The target was the pilus assembly protein PilZ from Gammaproteobacteria, possibly a single domain of it, and the binder was an antibody Fv. The site comprised several β-strands and their adjoining loops.

Target sequence: MVDNDRRVHSRTALSAKVKVVHEQFGEFVFSTRDISDGGVFIVLNDEPFAPQLGDKVTVQVQGLPVPAPTLDMVVVRQTNDGFGLQFDQNDE

Starting design: VH: QVQLQESGPGLVEPSGTLSLTCAVSGGSVSSNYAWTWVRQTPGTGLEWIGEIDNSEMPDYNPSLKSRVTISVDKSKNQFSLKLSSVIAADTAAYYCARLDQRKAKIDYWGQGTLVTVSS VL: DIQMTQSPSSLSASVGDRVSITCRASQNVNKNFNWYQQKPGKAPKLLINAASKLQSGVPSRVSGSGSGTDFTLTISSLQSEDFATYYCQQLYILPVTFGQGTKVEIK

This is the structural model for those sequences.
Amino acid sequence: MVDNDRRVHSRTALSAKVKVVHEQFGEFVFSTRDISDGGVFIVLNDEPFAPQLGDKVTVQVQGLPVPAPTLDMVVVRQTNDGFGLQFDQNDE
Amino acid sequence: QVQLQESGPGLVEPSGTLSLTCAVSGGSVSSNYAWTWVRQTPGTGLEWIGEIDNSEMPDYNPSLKSRVTISVDKSKNQFSLKLSSVIAADTAAYYCARLDQRKAKIDYWGQGTLVTVSS
Amino acid sequence: DIQMTQSPSSLSASVGDRVSITCRASQNVNKNFNWYQQKPGKAPKLLINAASKLQSGVPSRVSGSGSGTDFTLTISSLQSEDFATYYCQQLYILPVTFGQGTKVEIK
């Protein structure tokens, strides 16, 4: 049984609360829609958050027994439902 | 210098499947870009079909989502387009392209290939 | 979907003329907005990224301005190689959408 081969499952539908900090828009708590090894999709409702693609943010999962690490991420996709983030990496 | 080249049949029967491949040279499909298909007709102009990035999770134009599949073949350094159940309105020039999601631009385009859906 | 509306649909001009093309987005696209040039039988070529950033190899007579919903491409002194069709594009909110094009023709 290959239960731990999570890369073949692309994205997992998972609703969690994350704190997202943008240098110009400030701090927000959003729900996730799905999570993958490379990124996360954040649900946007009425929040006044309108980043450009390429904007850097920090992301921290909320509600855990111990504080989660703060992750550096980049806005790479936006839809009417929210926006997609990928880990901040500088390779080609 | 990245170069993109479309290939595939130029003629497809109605209700059949349009199938194109884009060969990437001077770069890697595994790099951190979105690999994109765009088509063009006089009637619809330029239309983004969809894209697939390094996570291999595609994003499709909602207007085509039920009929489109975009995939990557890392071993051949290629990505592909399949469009099922084609109709005359799918006749177009099809371009593959590289989309830089972080800079929000399409910086490299293939030469384009005409696909005709015969009636 | 975000509709991109270009004006005019076509124009006639002479070498040396100043021309401007406008593009209006149906909703805010911030600066995730590009201009492309296309000549017959060729793929589009990126001219301007992020509303105003000139791409490498694009002459300085080409410029872009605007943000939000209203954008302008300007060619300050038209040259023979500038006769082409120009497209605007947004990538702010998927699906990516293009304007219908503006054909710039020799008068």

All structures and outcomes described here were computed, and none was tested experimentally. Binder residues are marked HC (heavy chain) or LC (light chain), and unmarked residues belong to the target. Numbering is sequential along each chain and follows no antibody scheme.

In the starting design, HC Asp53 and HC Asp59 formed salt bridges with Arg77. CDR-H3 covered the hydrophobic Leu53, Val74 and Val76, CDR-L1 met Gln52 and Leu53, and CDR-L3 ran alongside Gln78 and Thr79. This design served as the first lead.

The first variant combined HC N32R, HC M57V and LC N30Y. HC Asn32, in CDR-H1, had grazed Gln86, Gln89 and Asp91; HC Met57, in CDR-H2, had rested on Ser10 and Arg11; and LC Asn30 had lain against Gln52. Predicted affinity was maintained, and the lead was unchanged. HC Arg32 gained a backbone hydrogen bond with Gln86 and packed against Asp91, HC Val57 kept only Arg11, and LC Tyr30 still met Gln52. Loss of the hydrogen bond from LC Asn32 to the Leu53 backbone may have offset any gain.

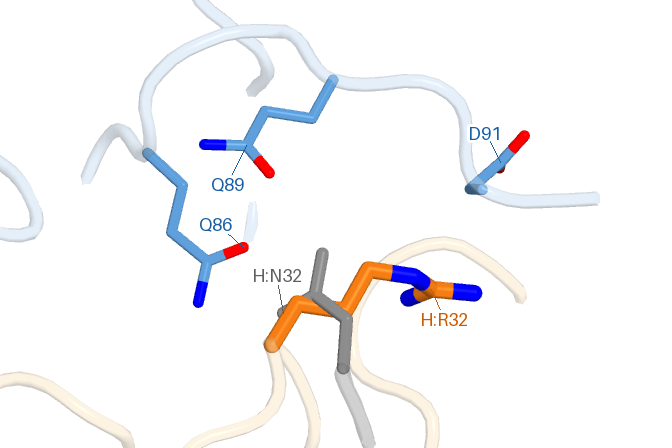
HC N32R beside Gln86, Gln89 and Asp91, with the old side chain in gray, the new one in orange and target residues in blue. Here and below, any dashes link polar atoms that lie close in one sampled model; the discussion ignores those that don't recur across predictions.

HC Y33N and LC L94F replaced a CDR-H1 tyrosine that brushed Glu92 and a CDR-L3 leucine that contacted Arg77 and Thr79 while pairing its backbone with that of Gln78. Together they disfavored modelled binding and were dropped. HC Asn33 made no lasting contact, and LC Phe94 kept the backbone bond and Arg77 but lost Thr79. The ring may have fitted this strand less well, although neither substitution was isolated.

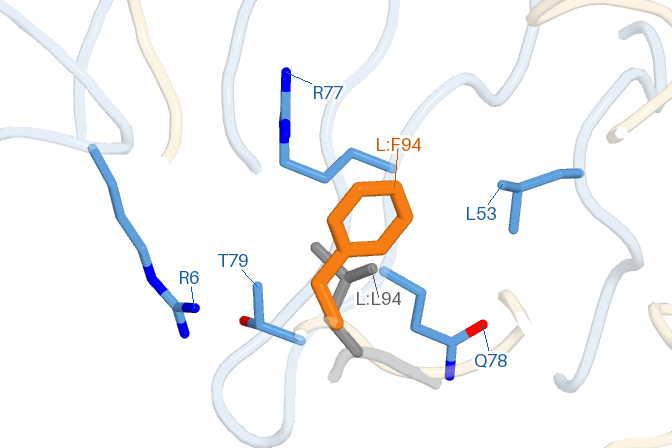
LC L94F with Arg77, Gln78 and Thr79.

HC M57V alone shortened the side chain lying on Ser10 and Arg11. It appeared inconsequential for predicted binding and was not adopted. Valine retained Arg11, suggesting that the Ser10 contact contributed little.

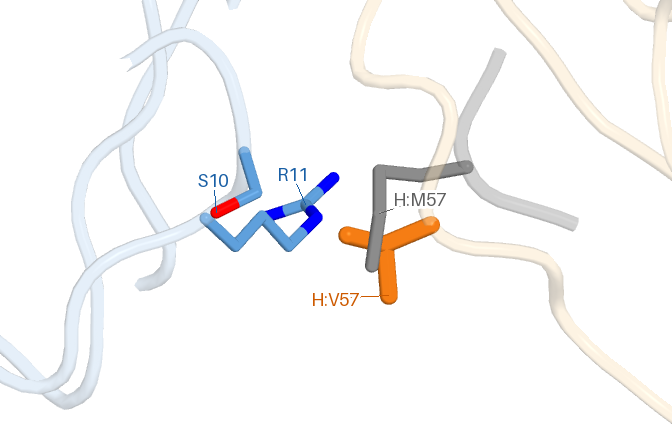
HC M57V with Ser10 and Arg11.

The next variant carried HC R102I, LC K31Y and LC L94S. HC Arg102, in CDR-H3, had lain on Val74 and hydrogen-bonded to Gln86 and the Phe87 backbone; LC Lys31 had skimmed Gln52, and LC Leu94 had lined Arg77 to Thr79. The computed interaction lost much of its strength against the current lead, and the binder could not be placed reliably. Isoleucine cannot supply arginine's side-chain hydrogen bonds, and serine offers little packing surface, so either loss could have contributed.

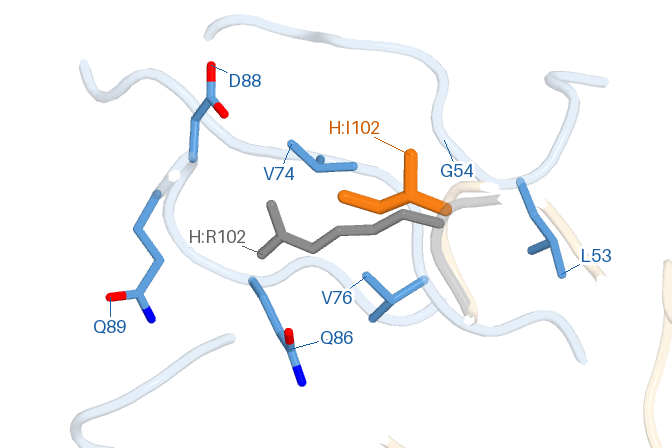
HC R102I, laid onto the earlier design's pose, with Val74, Val76 and Gln86.

LC K31H altered the CDR-L1 lysine at the fringe of Gln52. Relative to the current lead, predicted binding was essentially unchanged, and lysine stayed. Histidine formed a backbone hydrogen bond with Gln52, apparently of little net value.

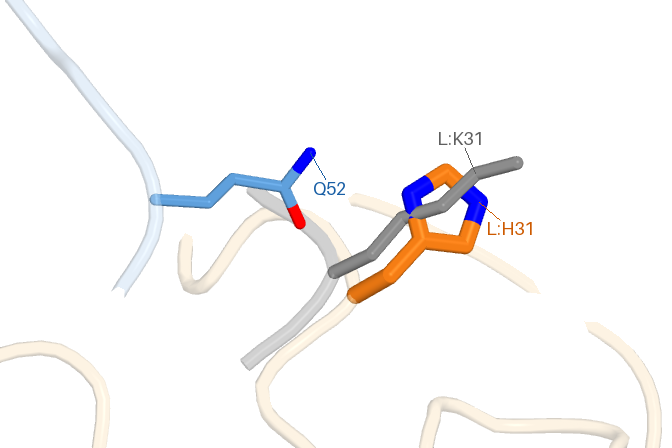
LC K31H beside Gln52.

LC Q27E, LC Y92T and LC L94P changed residues that had, respectively, grazed Asn80, packed against Gln78 and paired with the Gln78 backbone. Predicted affinity fell sharply, leaving no dependable binding geometry. Proline lacks an amide hydrogen and may have disrupted the backbone pairing, though its effect was not separated from the others.

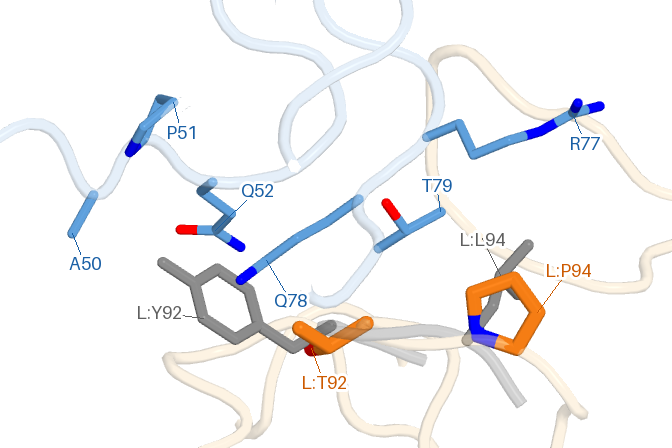
LC Y92T and LC L94P with Gln52, Arg77, Gln78 and Thr79.

HC M57F was joined by LC N32S and LC I93F. HC Met57 had touched Ser10 and Arg11, LC Asn32 had held Leu53 by packing and a bond to its backbone, and LC Ile93 had covered Gln78 and Thr79. The combination disfavored modelled binding and was discarded. Its contacts were uncertain, but the added aromatic bulk may have crowded the interface.

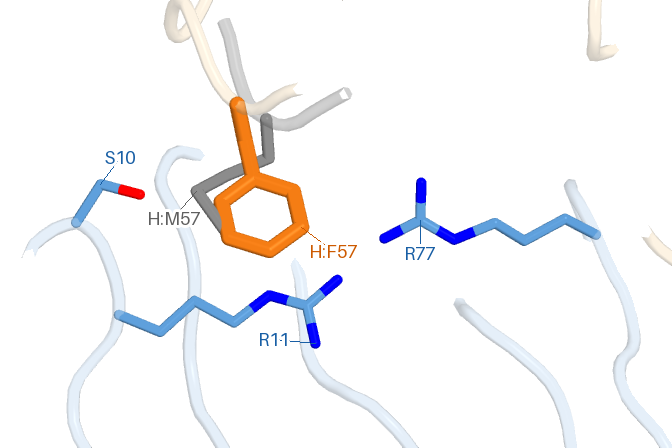
HC M57F with Ser10, Arg11 and Arg77.

HC S31H, HC D53T and HC R102T replaced a serine near Glu92, an aspartate paired with Arg77, and the arginine bonded to Gln86 and Phe87. They appeared highly detrimental to predicted binding, and no trustworthy arrangement emerged. Threonine is short and uncharged, so it probably reproduced neither the salt bridge nor the reach of arginine.

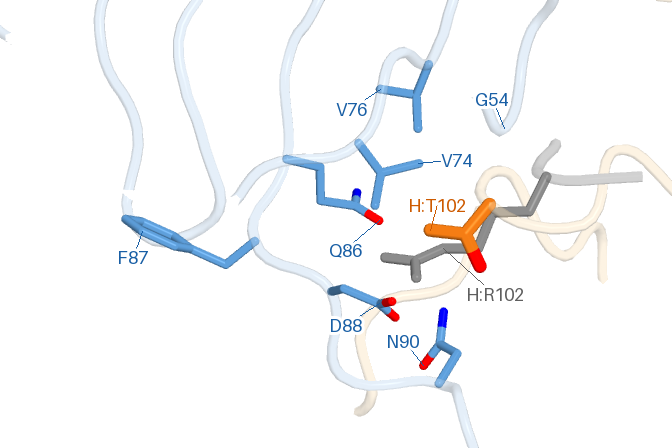
HC R102T with Val74, Val76, Gln86 and Phe87.

HC Y33K and HC A104Y exchanged the tyrosine bordering Glu92 and the CDR-H3 alanine seated on Leu53. The modelled interaction was far weaker than that of the current lead. No contacts could be assigned with confidence, but tyrosine may have been too large for the space alanine occupied.

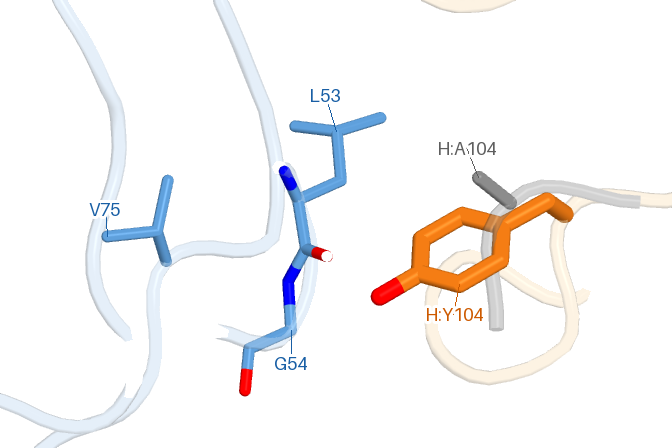
HC A104Y with Leu53, Gly54 and Val75.

HC N32R was then paired with LC V96Y. HC Asn32 had only skirted Gln86, Gln89 and Asp91, and LC Val96, in CDR-L3, had no persistent target contact. Predicted binding improved, and this variant became the current lead. LC Tyr96 reached Leu53, whereas HC Arg32 remained peripheral. The binder shifted, gaining hydrogen bonds from HC Gln101 to the Val76 backbone and from the LC Tyr92 backbone to Gln78, while giving up the packing of LC Tyr92 on Gln78 and LC Leu94 on Thr79. Better burial of Leu53 is a plausible explanation, although LC V96Y was never examined alone.

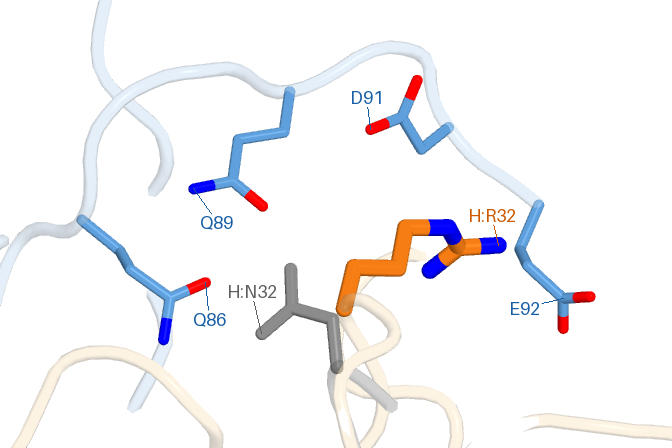
HC N32R with Gln86, Gln89, Asp91 and Glu92.

LC L91I changed a CDR-L3 leucine in marginal contact with Leu53. Computed affinity held level, and the lead stood. Although the binder moved, isoleucine touched Leu53 just as lightly, which may explain the indifference.

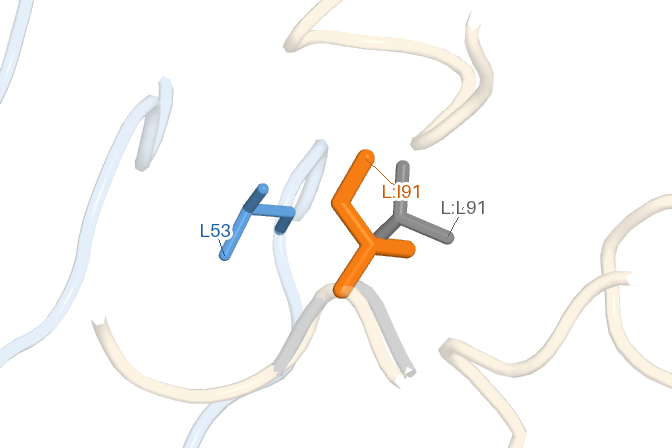
LC L91I beside Leu53.

HC S55L replaced a CDR-H2 serine that had no stable partner on the target. The substitution favored predicted binding and was carried forward into the current lead. Leucine settled against Gly38 and Gln86, the binder readjusted, and HC Arg32 came to rest on Gln89. Glycine leaves its backbone exposed, and a larger nonpolar side chain probably covered surface that serine could not reach.

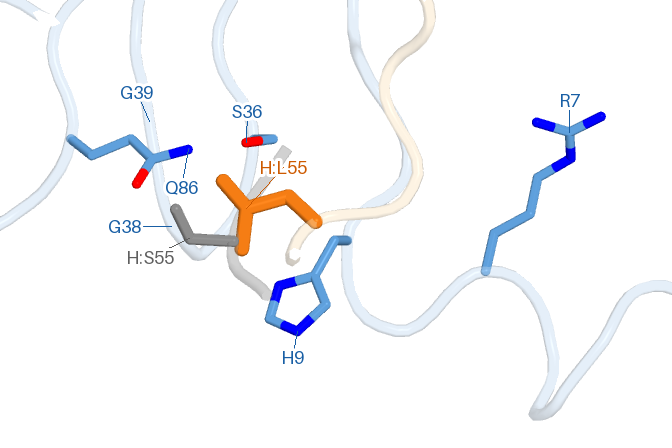
HC S55L with Ser36, Gly38, Gly39 and Gln86.

HC M57V was revisited in this background, where methionine contacted only Arg11. It again appeared inconsequential for modelled binding and was not retained. Valine touched both Arg11 and Arg77, and HC Glu56 met His9, but these additions brought no evident benefit.

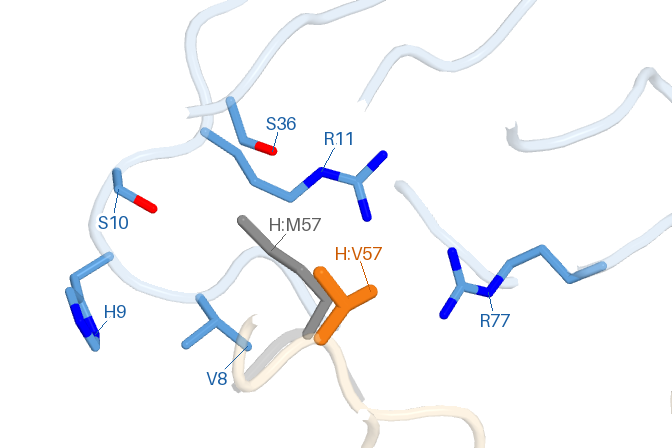
HC M57V with His9, Arg11 and Arg77.

LC N32S alone removed the asparagine that lay against Gln52 and Leu53 and bonded to the Leu53 backbone. The predicted interaction kept the strength of the current lead, which remained in place. Serine hydrogen-bonded to Gln52 through both backbone and side chain, while HC Arg102 regained Val74 and the Phe87 backbone, and LC Ile93 regained Gln78. One set of contacts seemed to have been traded for another of similar worth.

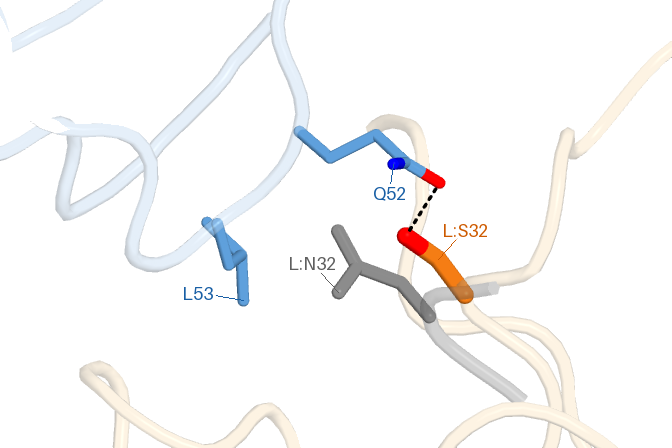
LC N32S with Gln52 and Leu53.

Another variant combined HC R32F, HC N54I and LC Y92P. HC Arg32 had lain on Gln89 and bonded to its backbone, HC Asn54 in CDR-H2 had bonded to Gln86, and LC Tyr92 had touched Gln52 while its backbone bonded to Gln78. Relative to the current lead, predicted binding deteriorated greatly, with no credible placement of the binder. Lost polar groups in the heavy chain and a proline constraining CDR-L3 were both possible causes.

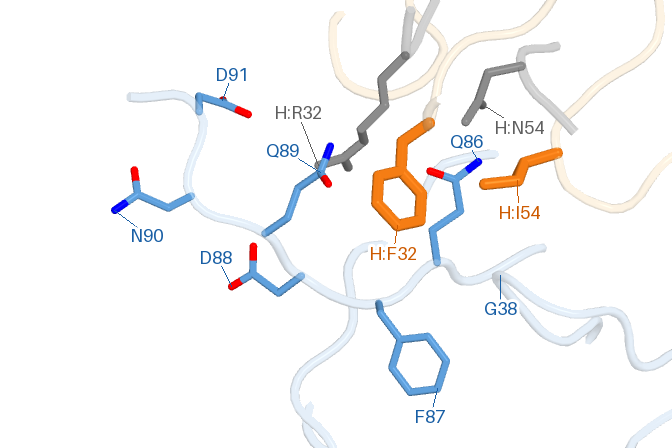
HC R32F and HC N54I with Gly38, Gln86, Gln89 and Asp91.

HC R32F was also tried with LC Y92N and LC L94A, replacing the arginine on Gln89, the tyrosine on Gln52 and the leucine on Arg77 and Thr79. Predicted affinity worsened severely. HC Phe32 packed against Val76, Gln86 and Gln89 but lacked arginine's hydrogen bond. Both smaller LC residues kept their backbone bonds to Gln78 yet lost their packing, and the bonds from HC Gln101 to Val76 and LC Asn32 to Leu53 disappeared. Backbone pairing thus seemed insufficient without the surrounding side-chain contacts.

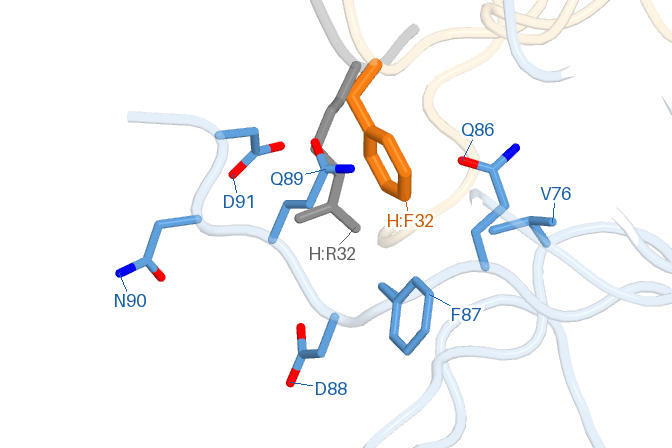
HC R32F with Val76, Gln86 and Gln89.

HC M57V, LC N32S and LC L91I were next introduced together. The methionine had contacted Arg11, the asparagine Gln52 and Leu53, and the leucine only the edge of Leu53. The combination appeared beneficial to predicted binding and became the current lead. HC Val57 met Arg11 and Arg77, LC Ser32 bonded to Gln52, and LC Ile91 now packed against Leu53. HC Arg102 recovered its contacts with Val74, Gln86 and Phe87. Each substitution had been neutral alone, LC L91I on an earlier lead, so small adjustments may have added up or reinforced one another.

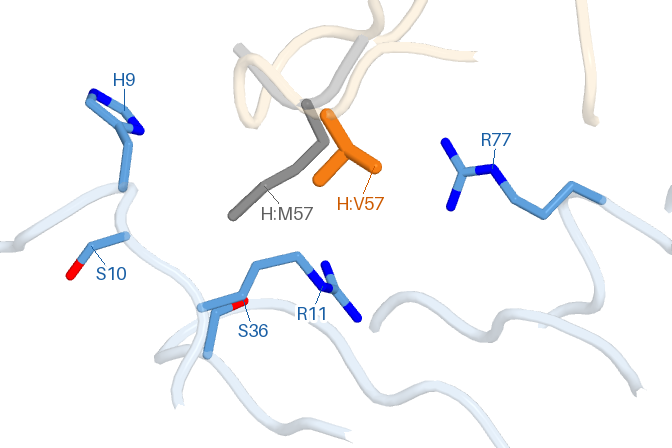
HC M57V with Ser10, Arg11, Ser36 and Arg77.

This variant was the best overall and was predicted to bind far better than the starting design. It carried HC N32R, HC S55L, HC M57V, LC N32S, LC L91I and LC V96Y.

Final design: VH: QVQLQESGPGLVEPSGTLSLTCAVSGGSVSSRYAWTWVRQTPGTGLEWIGEIDNLEVPDYNPSLKSRVTISVDKSKNQFSLKLSSVIAADTAAYYCARLDQRKAKIDYWGQGTLVTVSS VL: DIQMTQSPSSLSASVGDRVSITCRASQNVNKSFNWYQQKPGKAPKLLINAASKLQSGVPSRVSGSGSGTDFTLTISSLQSEDFATYYCQQIYILPYTFGQGTKVEIK

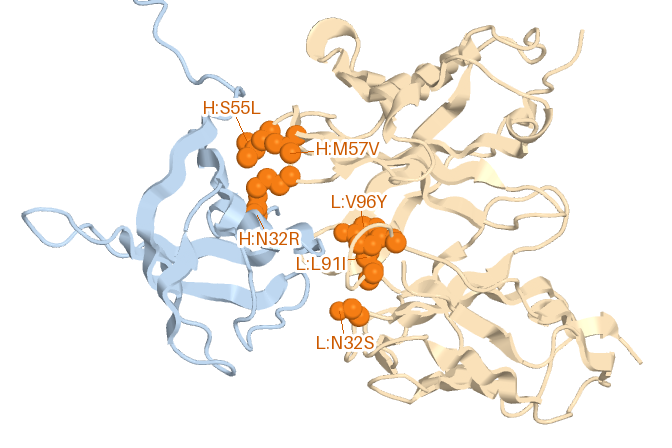
The whole final complex, with the target in pale blue, the binder in pale orange and side chains that differ from the start as orange spheres.

Taken together, the predictions favored polar anchors surrounded by well-fitted nonpolar side chains. The anchors were acidic residues at HC 53 and HC 59 facing Arg77, arginine at HC 102 reaching Gln86 and the Phe87 backbone, and hydrogen-bonding side chains at HC 32, HC 54, HC 101 and LC 32 for Gln89, Gln86, Val76 and Gln52, respectively. CDR-L3 fared best with its backbone bonded to Gln78, supported by tyrosine, isoleucine and leucine at LC 92 to 94. Leu53 was best accommodated by a small HC Ala104 together with LC Ile91 and LC Tyr96. Leucine at HC 55, over Gly38 and Gln86, gave the only gain traceable to a single substitution, while HC 57 accepted methionine or valine. The predictions disfavored variants that removed the polar anchors, put proline or small residues at LC 92 and LC 94, or added aromatic bulk at HC 57, HC 104, LC 93 or LC 94, although each of these cautions rests on substitutions made in combination.